# A nanobody on the strands of a Halobacteriales ester cyclase

The nanobody in this study covers a patch of β-strands, bordered by a helix, on an ester cyclase from Halobacteriales. The surface mixes exposed hydrophobic side chains, charged groups and backbone available for hydrogen bonding. All structures and binding outcomes here come from computation, not measurement.

Target sequence, possibly one domain of the protein: MKAKEQQFVTEVWNEGNFDRIGDMVSEAYTGHWFGFEDEPVDFDGFKEFIRAVRTGFPDFEMDVEFMFAEEDMIAIGFTAVGTHEGEFMGVPPTGKAGDPVPGIMIHRFENGKVVEGWAVWDALGLMQQLGVIPEKFSLASFLETTLNLTKQDVLKRTGRKA

Starting nanobody, numbered sequentially along the chain: QVQLQESGGGLVQAGGSLRLSCAKSGRTSSVKIMGWFRQAPGKEREFVAAITLRFVLTNYADSVKGRFTILRDKGMNTAYLQMNSLEPEDTAVYYCAASGDVDLGGEDYDFWGQGTQVTVSS

Computed backbone of the complex, before any changes:
Amino acid sequence: MKAKEQQFVTEVWNEGNFDRIGDMVSEAYTGHWFGFEDEPVDFDGFKEFIRAVRTGFPDFEMDVEFMFAEEDMIAIGFTAVGTHEGEFMGVPPTGKAGDPVPGIMIHRFENGKVVEGWAVWDALGLMQQLGVIPEKFSLASFLETTLNLTKQDVLKRTGRKA
Amino acid sequence: QVQLQESGGGLVQAGGSLRLSCAKSGRTSSVKIMGWFRQAPGKEREFVAAITLRFVLTNYADSVKGRFTILRDKGMNTAYLQMNSLEPEDTAVYYCAASGDVDLGGEDYDFWGQGTQVTVSS
Repeated sequence: MKAKEQQFVTEVWNEGNFDRIGDMVSEAYTGHWFGFEDEPVDFDGFKEFIRAVRTGFPDFEMDVEFMFAEEDMIAIGFTAVGTHEGEFMGVPPTGKAGDPVPGIMIHRFENGKVVEGWAVWDALGLMQQLGVIPEKFSLASFLETTLNLTKQDVLKRTGRKA
Repeated sequence: QVQLQESGGGLVQAGGSLRLSCAKSGRTSSVKIMGWFRQAPGKEREFVAAITLRFVLTNYADSVKGRFTILRDKGMNTAYLQMNSLEPEDTAVYYCAASGDVDLGGEDYDFWGQGTQVTVSS
């Protein structure tokens, strides 16, 4: 289990070898990705998400921070880095390279392949790095964010450009 | 290229407390886990505790659970071992260790300190 997880990170996430996904992940895969999708993610959805990440962040690199296993389950802590050079989830490229974004996933193995997964990552921290959400939550930063969005909306509606 | 420096050892009476420190320096970006081992006279070196630097997951030997706590600083450069309710059987040289291995249950560490003596008198 541990060697396959490291191989998947290296070959698929970091090198983009999508032909290798079926060797490591079951076509019956079901992913429970909290805060990302309301419905379970299937095998094709998993593959398309990796493509989307690598499109938005061509230098994307995932680093494994810990692994531990019990029975047919493995828990994995990771961090991810990249430079936002392509469109990602509707956000135009910002050019920003941020601090490592942490996440945790749990995978259940069956017949030597991942058949079910659970995942959470720091989507709030990612959106803060991209400038979509304030880095420090406070009444002042909430008001500043609201005012900035209002200014942008007003400028769009009036057609004014600098 | 990783250097580890322990401090905080000494003599203490049974029931007492000590805090060990271990600072890492050099080319440390690959270090994921820091831990403590100990070796009593005439015995094999044994695992005491480990901590993952980024996620702060901990693992303890059964003999120290509930008495010892492993911690690290926010900058991830120093690991601490808080040792409470010390017993004469805790007398040993305590070694700091560091690894780039991501397996929390692993026993092979890449880098080792020189050790610090802890002596618990009855």

The patch centers on target residues Asp63 to Ala69, with Gly77 to Thr79 and Pro102 to Ile104 also in strands, and Lys2 and Gln6 in the helix. Binder Lys32, in CDR1, forms salt bridges with target Asp63 and Glu65, while CDR2 and CDR3 supply the other main contacts. Each round alters the baseline, the best design so far, and is judged against it.

## CDR2 over the strands

Round 1 combines T52G + R54K, and the result is a predicted loss. In the baseline, binder Thr52 grazes target Phe66, and Arg54 lies against target Glu65 and Thr79. The variant cannot be placed reliably on the target. Glycine may loosen the loop, and lysine lacks arginine's broad guanidinium group, but their effects cannot be separated.

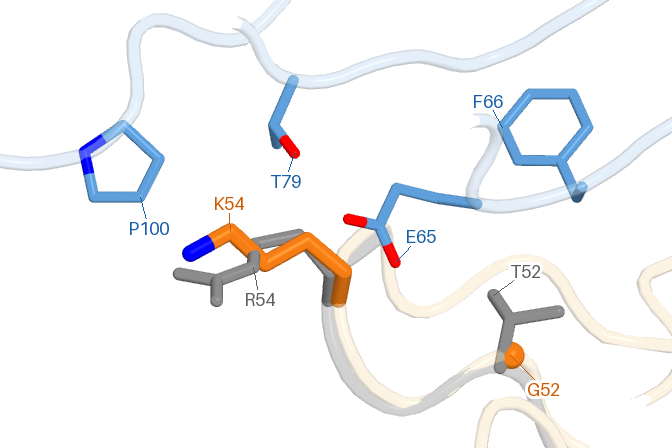
T52G + R54K near target Glu65, Phe66 and Thr79, with old side chains in gray, new ones in orange and target residues in blue. Only one of the repeated predictions is pictured each time, with dashes for its possible hydrogen bonds; the text follows the consensus of the predictions, so the two can differ.

In round 2, L57Y gives a predicted loss. Binder Leu57 rests on target Phe66 and Phe68, a natural setting for an aliphatic side chain. With tyrosine, the binding mode becomes uncertain; its longer, rigid ring and polar hydroxyl may fit this spot poorly.

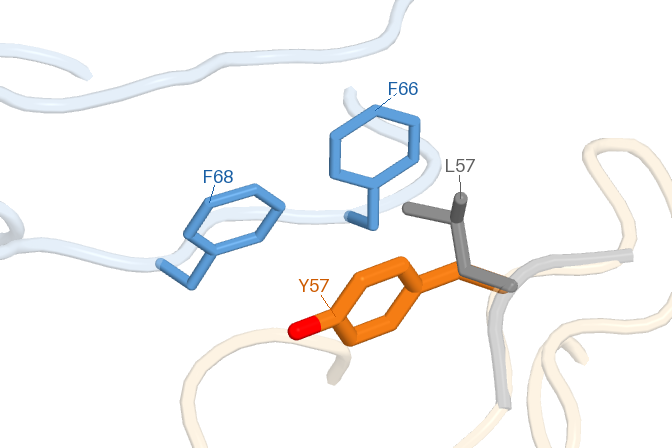
L57Y laid onto the baseline pose, beside target Phe66 and Phe68.

## CDR3 between strand and helix

V102I, in round 3, brings a predicted loss. Binder Val102 lies along target Val64, Glu65, Phe66 and Met67, and makes a backbone-to-backbone hydrogen bond with Met67. Isoleucine adds just one carbon, yet no dependable pose emerges, suggesting little spare room.

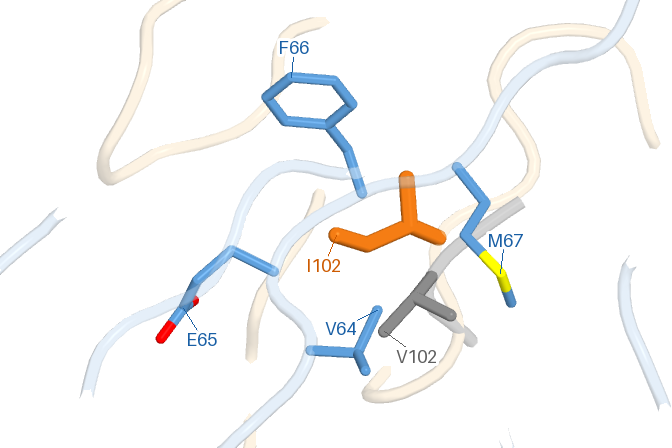
V102I laid onto the baseline pose, along target Val64 to Met67.

Round 4 introduces D103Y + G105E for a predicted gain. Binder Tyr103 gives up the aspartate's salt bridge with target Lys2, but stays against that lysine and also reaches Met67. Glu105, replacing a glycine with no lasting contact, forms its own salt bridge with Lys2 and leans on target Phe68. The charge pairing thus moves along the loop as the contact area spreads. This round cannot apportion the credit, and both substitutions enter the baseline.

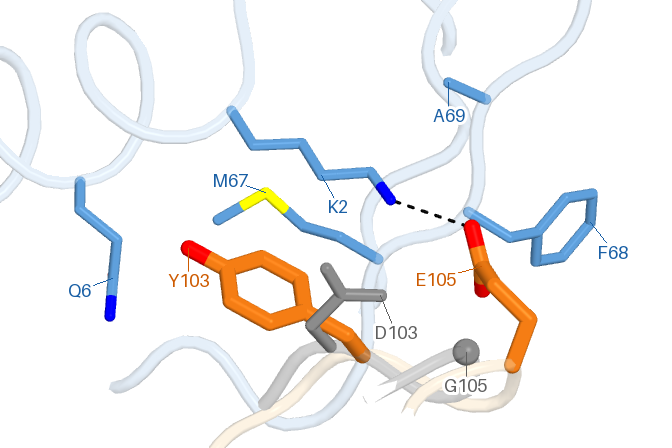
D103Y + G105E with target Lys2, Gln6, Met67, Phe68 and Ala69.

## The interface and its margins

Round 5, S99T, yields a predicted gain and is kept. Neither serine nor threonine at this CDR3 position holds a contact with the target, so contacts do not explain the result. The β-branched threonine might steady the base of the loop.

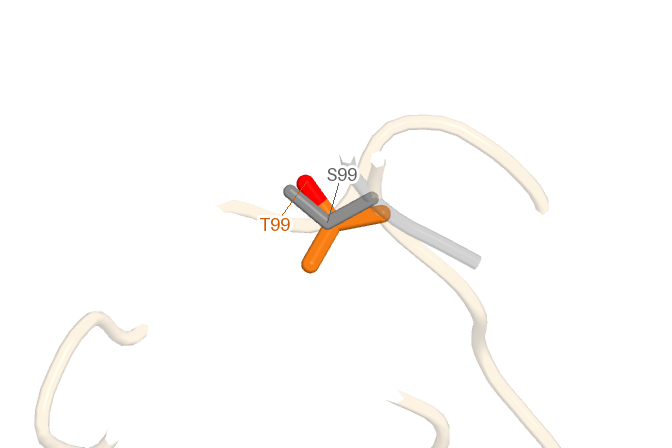
S99T, with no target residue close enough to be drawn.

With F55H in round 6 comes a large predicted loss. Binder Phe55, in CDR2, spans target Glu65, Phe66, Gly77, Phe78, Pro102 and Ile104, a mostly nonpolar surface. The histidine variant has no trustworthy placement. Its ring is aromatic but smaller and more polar, and probably covers that surface less well while costing more to remove from water.

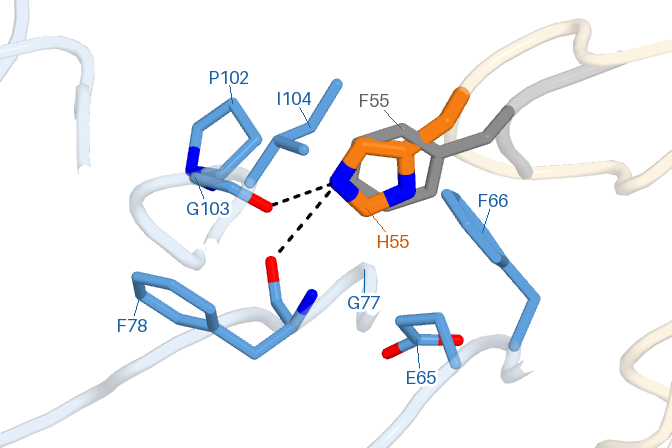
F55H among target Glu65, Phe66, Gly77, Phe78 and Pro102 to Ile104.

Round 7 tests S30G, with no appreciable predicted change. This CDR1 position makes no persistent target contact as either residue, consistent with a dispensable hydroxyl. The baseline keeps serine.

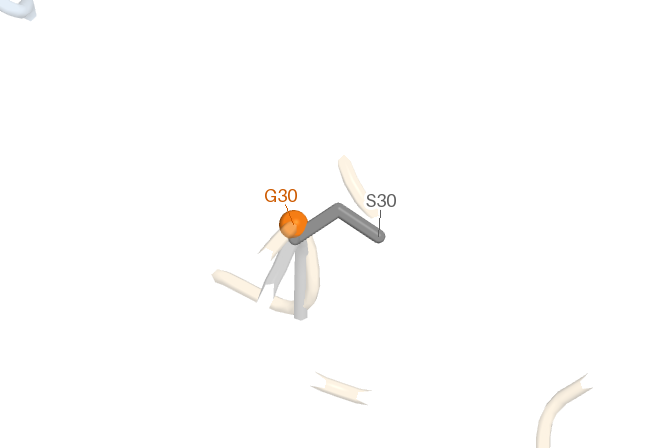
S30G, with no target residue within drawing range.

In round 8, the reversion Y103D leaves predicted binding about level. Binder Tyr103 here touches target Lys2, Met67 and Phe68; aspartate touches only Lys2 but restores the salt bridge. Broader contact and charge pairing appear to be an even trade, which points to Glu105 as the likelier source of the gain in round 4. Tyr103 stays in the baseline.

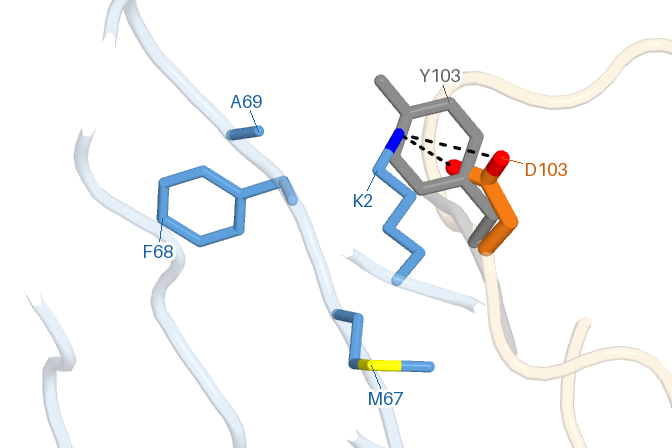
Y103D beside target Lys2, Met67, Phe68 and Ala69.

Round 9 makes T52A, a predicted gain that is carried forward. Binder Thr52 sits against target Phe66 in this baseline, whereas alanine only brushes Glu65 and Phe66. Binder Leu104 also loses touch with target Phe68, so added contact is not the explanation. A methyl group may let CDR2 settle more comfortably without the flexibility of glycine, although glycine was tested only alongside R54K.

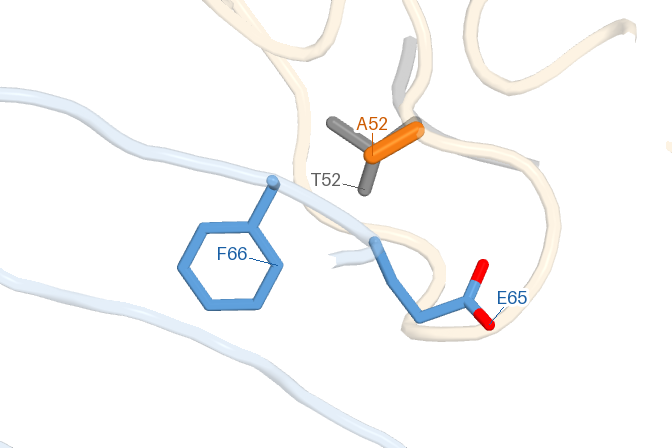
T52A next to target Glu65 and Phe66.

## CDR3 along the Met67 backbone

V102P + Y103D produces a predicted gain in round 10, and both are adopted. Binder Pro102 keeps the backbone hydrogen bond to target Met67 and the contacts with Val64 to Phe66, while exchanging close packing against Met67 for contact with Gln6. Asp103 trades the tyrosine's Met67 contact for the Lys2 salt bridge, and binder Leu104 regains target Phe68. Proline may help set the loop's shape. Y103D alone was neutral in an earlier baseline, which hints at proline's contribution without isolating it.

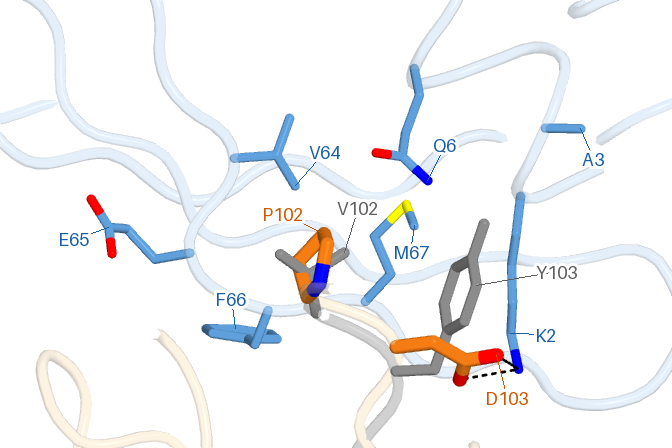
V102P + Y103D with target Lys2, Gln6 and Val64 to Met67.

A large predicted loss follows L104Y in round 11. Like the leucine it replaces, binder Tyr104 hydrogen-bonds through its backbone to that of target Met67 and lies against Phe68. These unchanged contacts do not account for the drop.

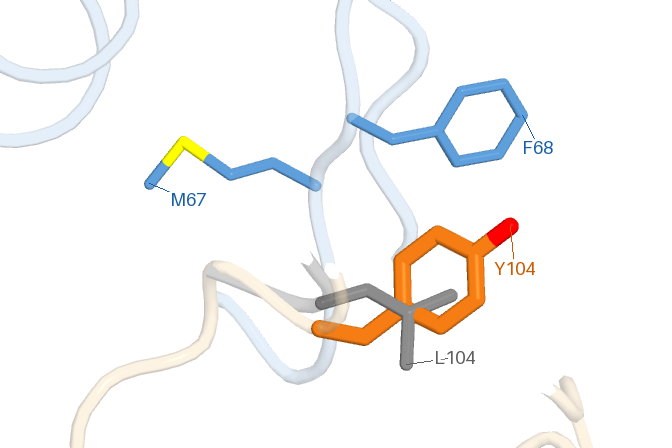
L104Y beside target Met67 and Phe68.

For P102A, round 12 predicts essentially no change, and proline remains. Binder Ala102 retains the Met67 hydrogen bond and the contacts with target Val64 to Phe66, but not Gln6. Elsewhere, binder Lys32 loses its salt bridge to target Glu65, and Leu104 parts from target Phe68. The proline ring is apparently not essential: both proline and alanine may suit this site because they are compact, unlike isoleucine.

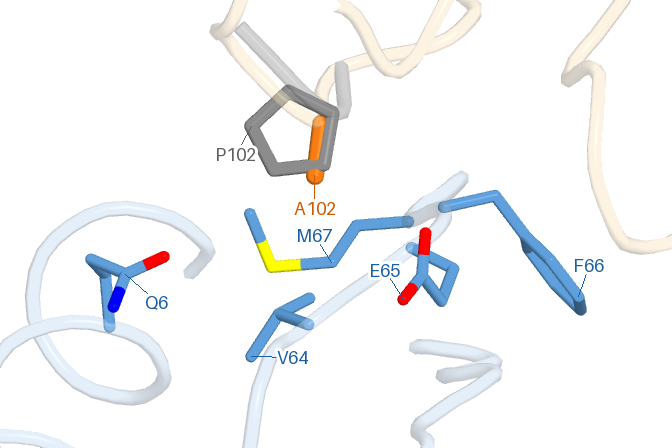
P102A with target Gln6 and Val64 to Met67.

## Around target Lys2 and Phe68

Round 13 applies the reversion E105G and incurs a predicted loss. Binder Glu105 forms a salt bridge with target Lys2, rests against Phe68 and hydrogen-bonds to the backbone of Ala69. Glycine offers only a faint touch on target Met67. This single substitution isolates the glutamate's value, which plausibly comes from both its carboxylate and the aliphatic stem that carries it.

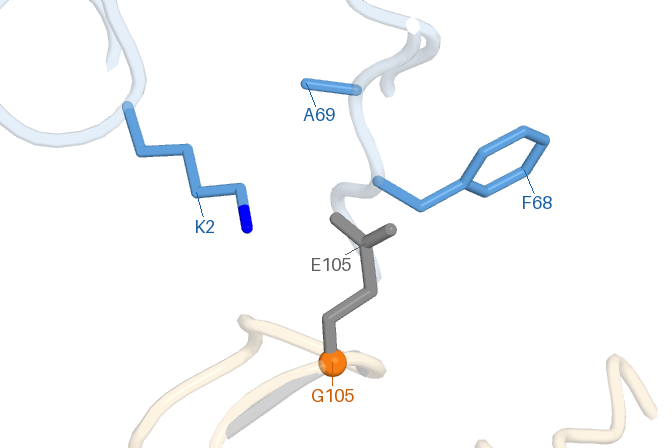
E105G near target Lys2, Phe68 and Ala69.

The outcome of D103L in round 14 is a predicted loss. Binder Leu103 still touches target Lys2 but cannot pair with its charge, and binder Pro102 loses contact with target Gln6. Tyrosine was tolerated without a salt bridge, so charge is unlikely to be the whole story. Leucine seems to offer neither aspartate's ion pair nor tyrosine's wider reach.

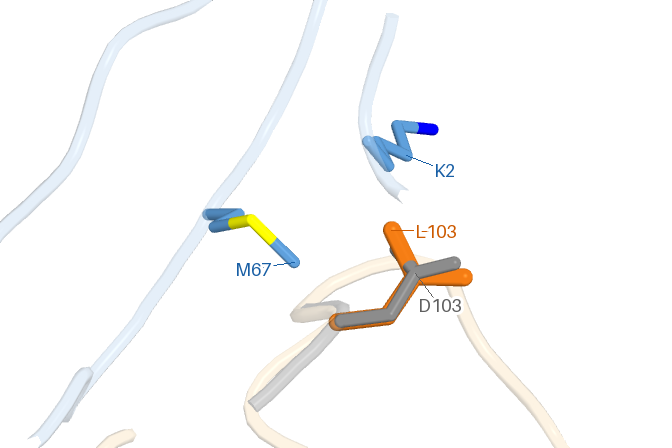
D103L beside target Lys2 and Met67.

In round 15, L104W makes little predicted difference, and leucine is retained. Binder Trp104 preserves the backbone hydrogen bond to target Met67 and the contact with Phe68. Since this larger ring is tolerated, bulk alone cannot explain the tyrosine result, and the contacts do not distinguish the three residues.

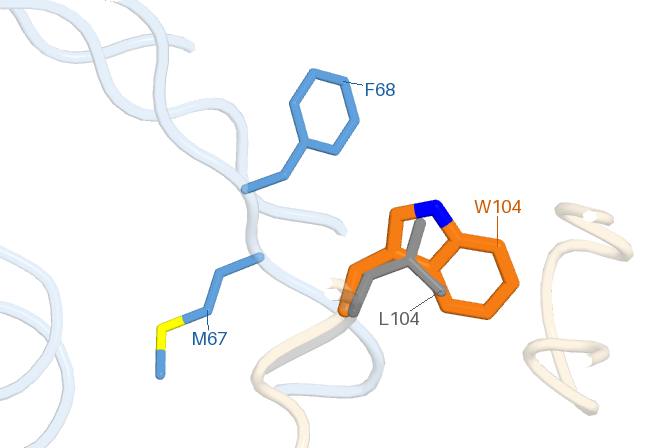
L104W beside target Met67 and Phe68.

## The surface between target Phe66 and Ile104

Round 16 tries F55S, resulting in a large predicted loss. Serine removes the binder ring that spans target Glu65, Phe66, Gly77, Phe78, Pro102 and Ile104, and the model no longer settles on a credible complex. Together with the histidine result, this suggests that the site needs a sizeable nonpolar side chain.

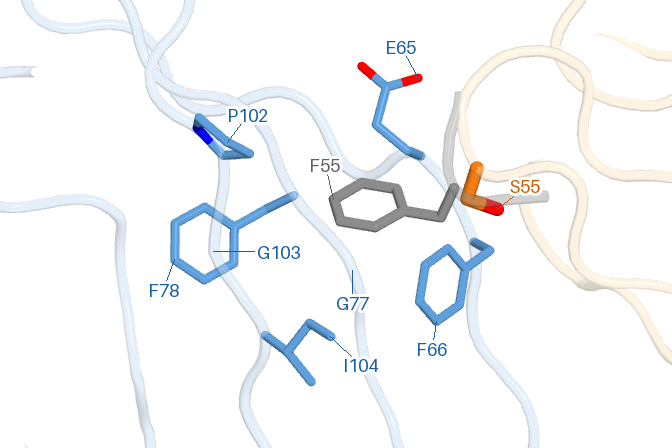
F55S among target Glu65, Phe66, Gly77, Phe78 and Pro102 to Ile104.

## What the target asks of a binder

The best design is the baseline set in round 10, which differs from the start by T52A + S99T + V102P + G105E. It shows a large predicted gain over the starting nanobody, with a confidently modelled interface.

Its sequence: QVQLQESGGGLVQAGGSLRLSCAKSGRTSSVKIMGWFRQAPGKEREFVAAIALRFVLTNYADSVKGRFTILRDKGMNTAYLQMNSLEPEDTAVYYCAATGDPDLEGEDYDFWGQGTQVTVSS

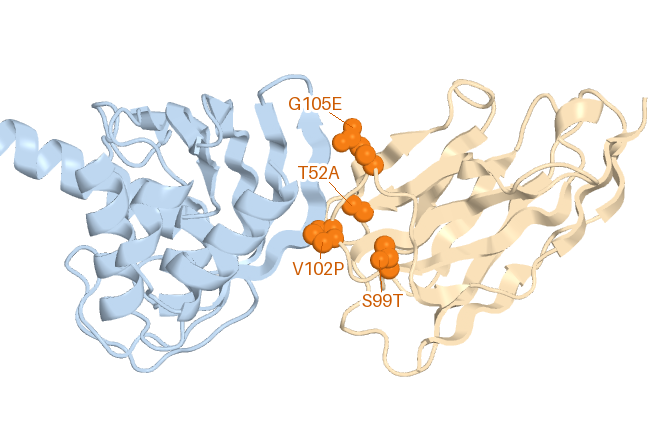
The final complex, with the target in pale blue, the binder in pale orange and side chains that differ from the start as orange spheres.

In CDR2, the predictions favor hydrophobic cover for the target's strands: phenylalanine at binder position 55, leucine at 57 against target Phe66 and Phe68, and a small alanine at 52. Binder Arg54 lies over target Glu65 and Thr79, and Lys32 in CDR1 pairs with target Asp63 and Glu65, though neither was varied alone.

In CDR3, the favored designs hydrogen-bond to the target Met67 backbone from binder positions 102 and 104, with compact proline or alanine at 102 and leucine or tryptophan at 104. Glutamate at 105 engages target Lys2, Phe68 and Ala69, while aspartate or tyrosine serves at 103. Threonine is preferred to serine at 99, despite making no steady contact.

The predictions argue most strongly against histidine or serine at binder position 55 and tyrosine at 104. They also disfavor tyrosine at 57, isoleucine at 102, leucine at 103, glycine at 105 and the combination T52G + R54K.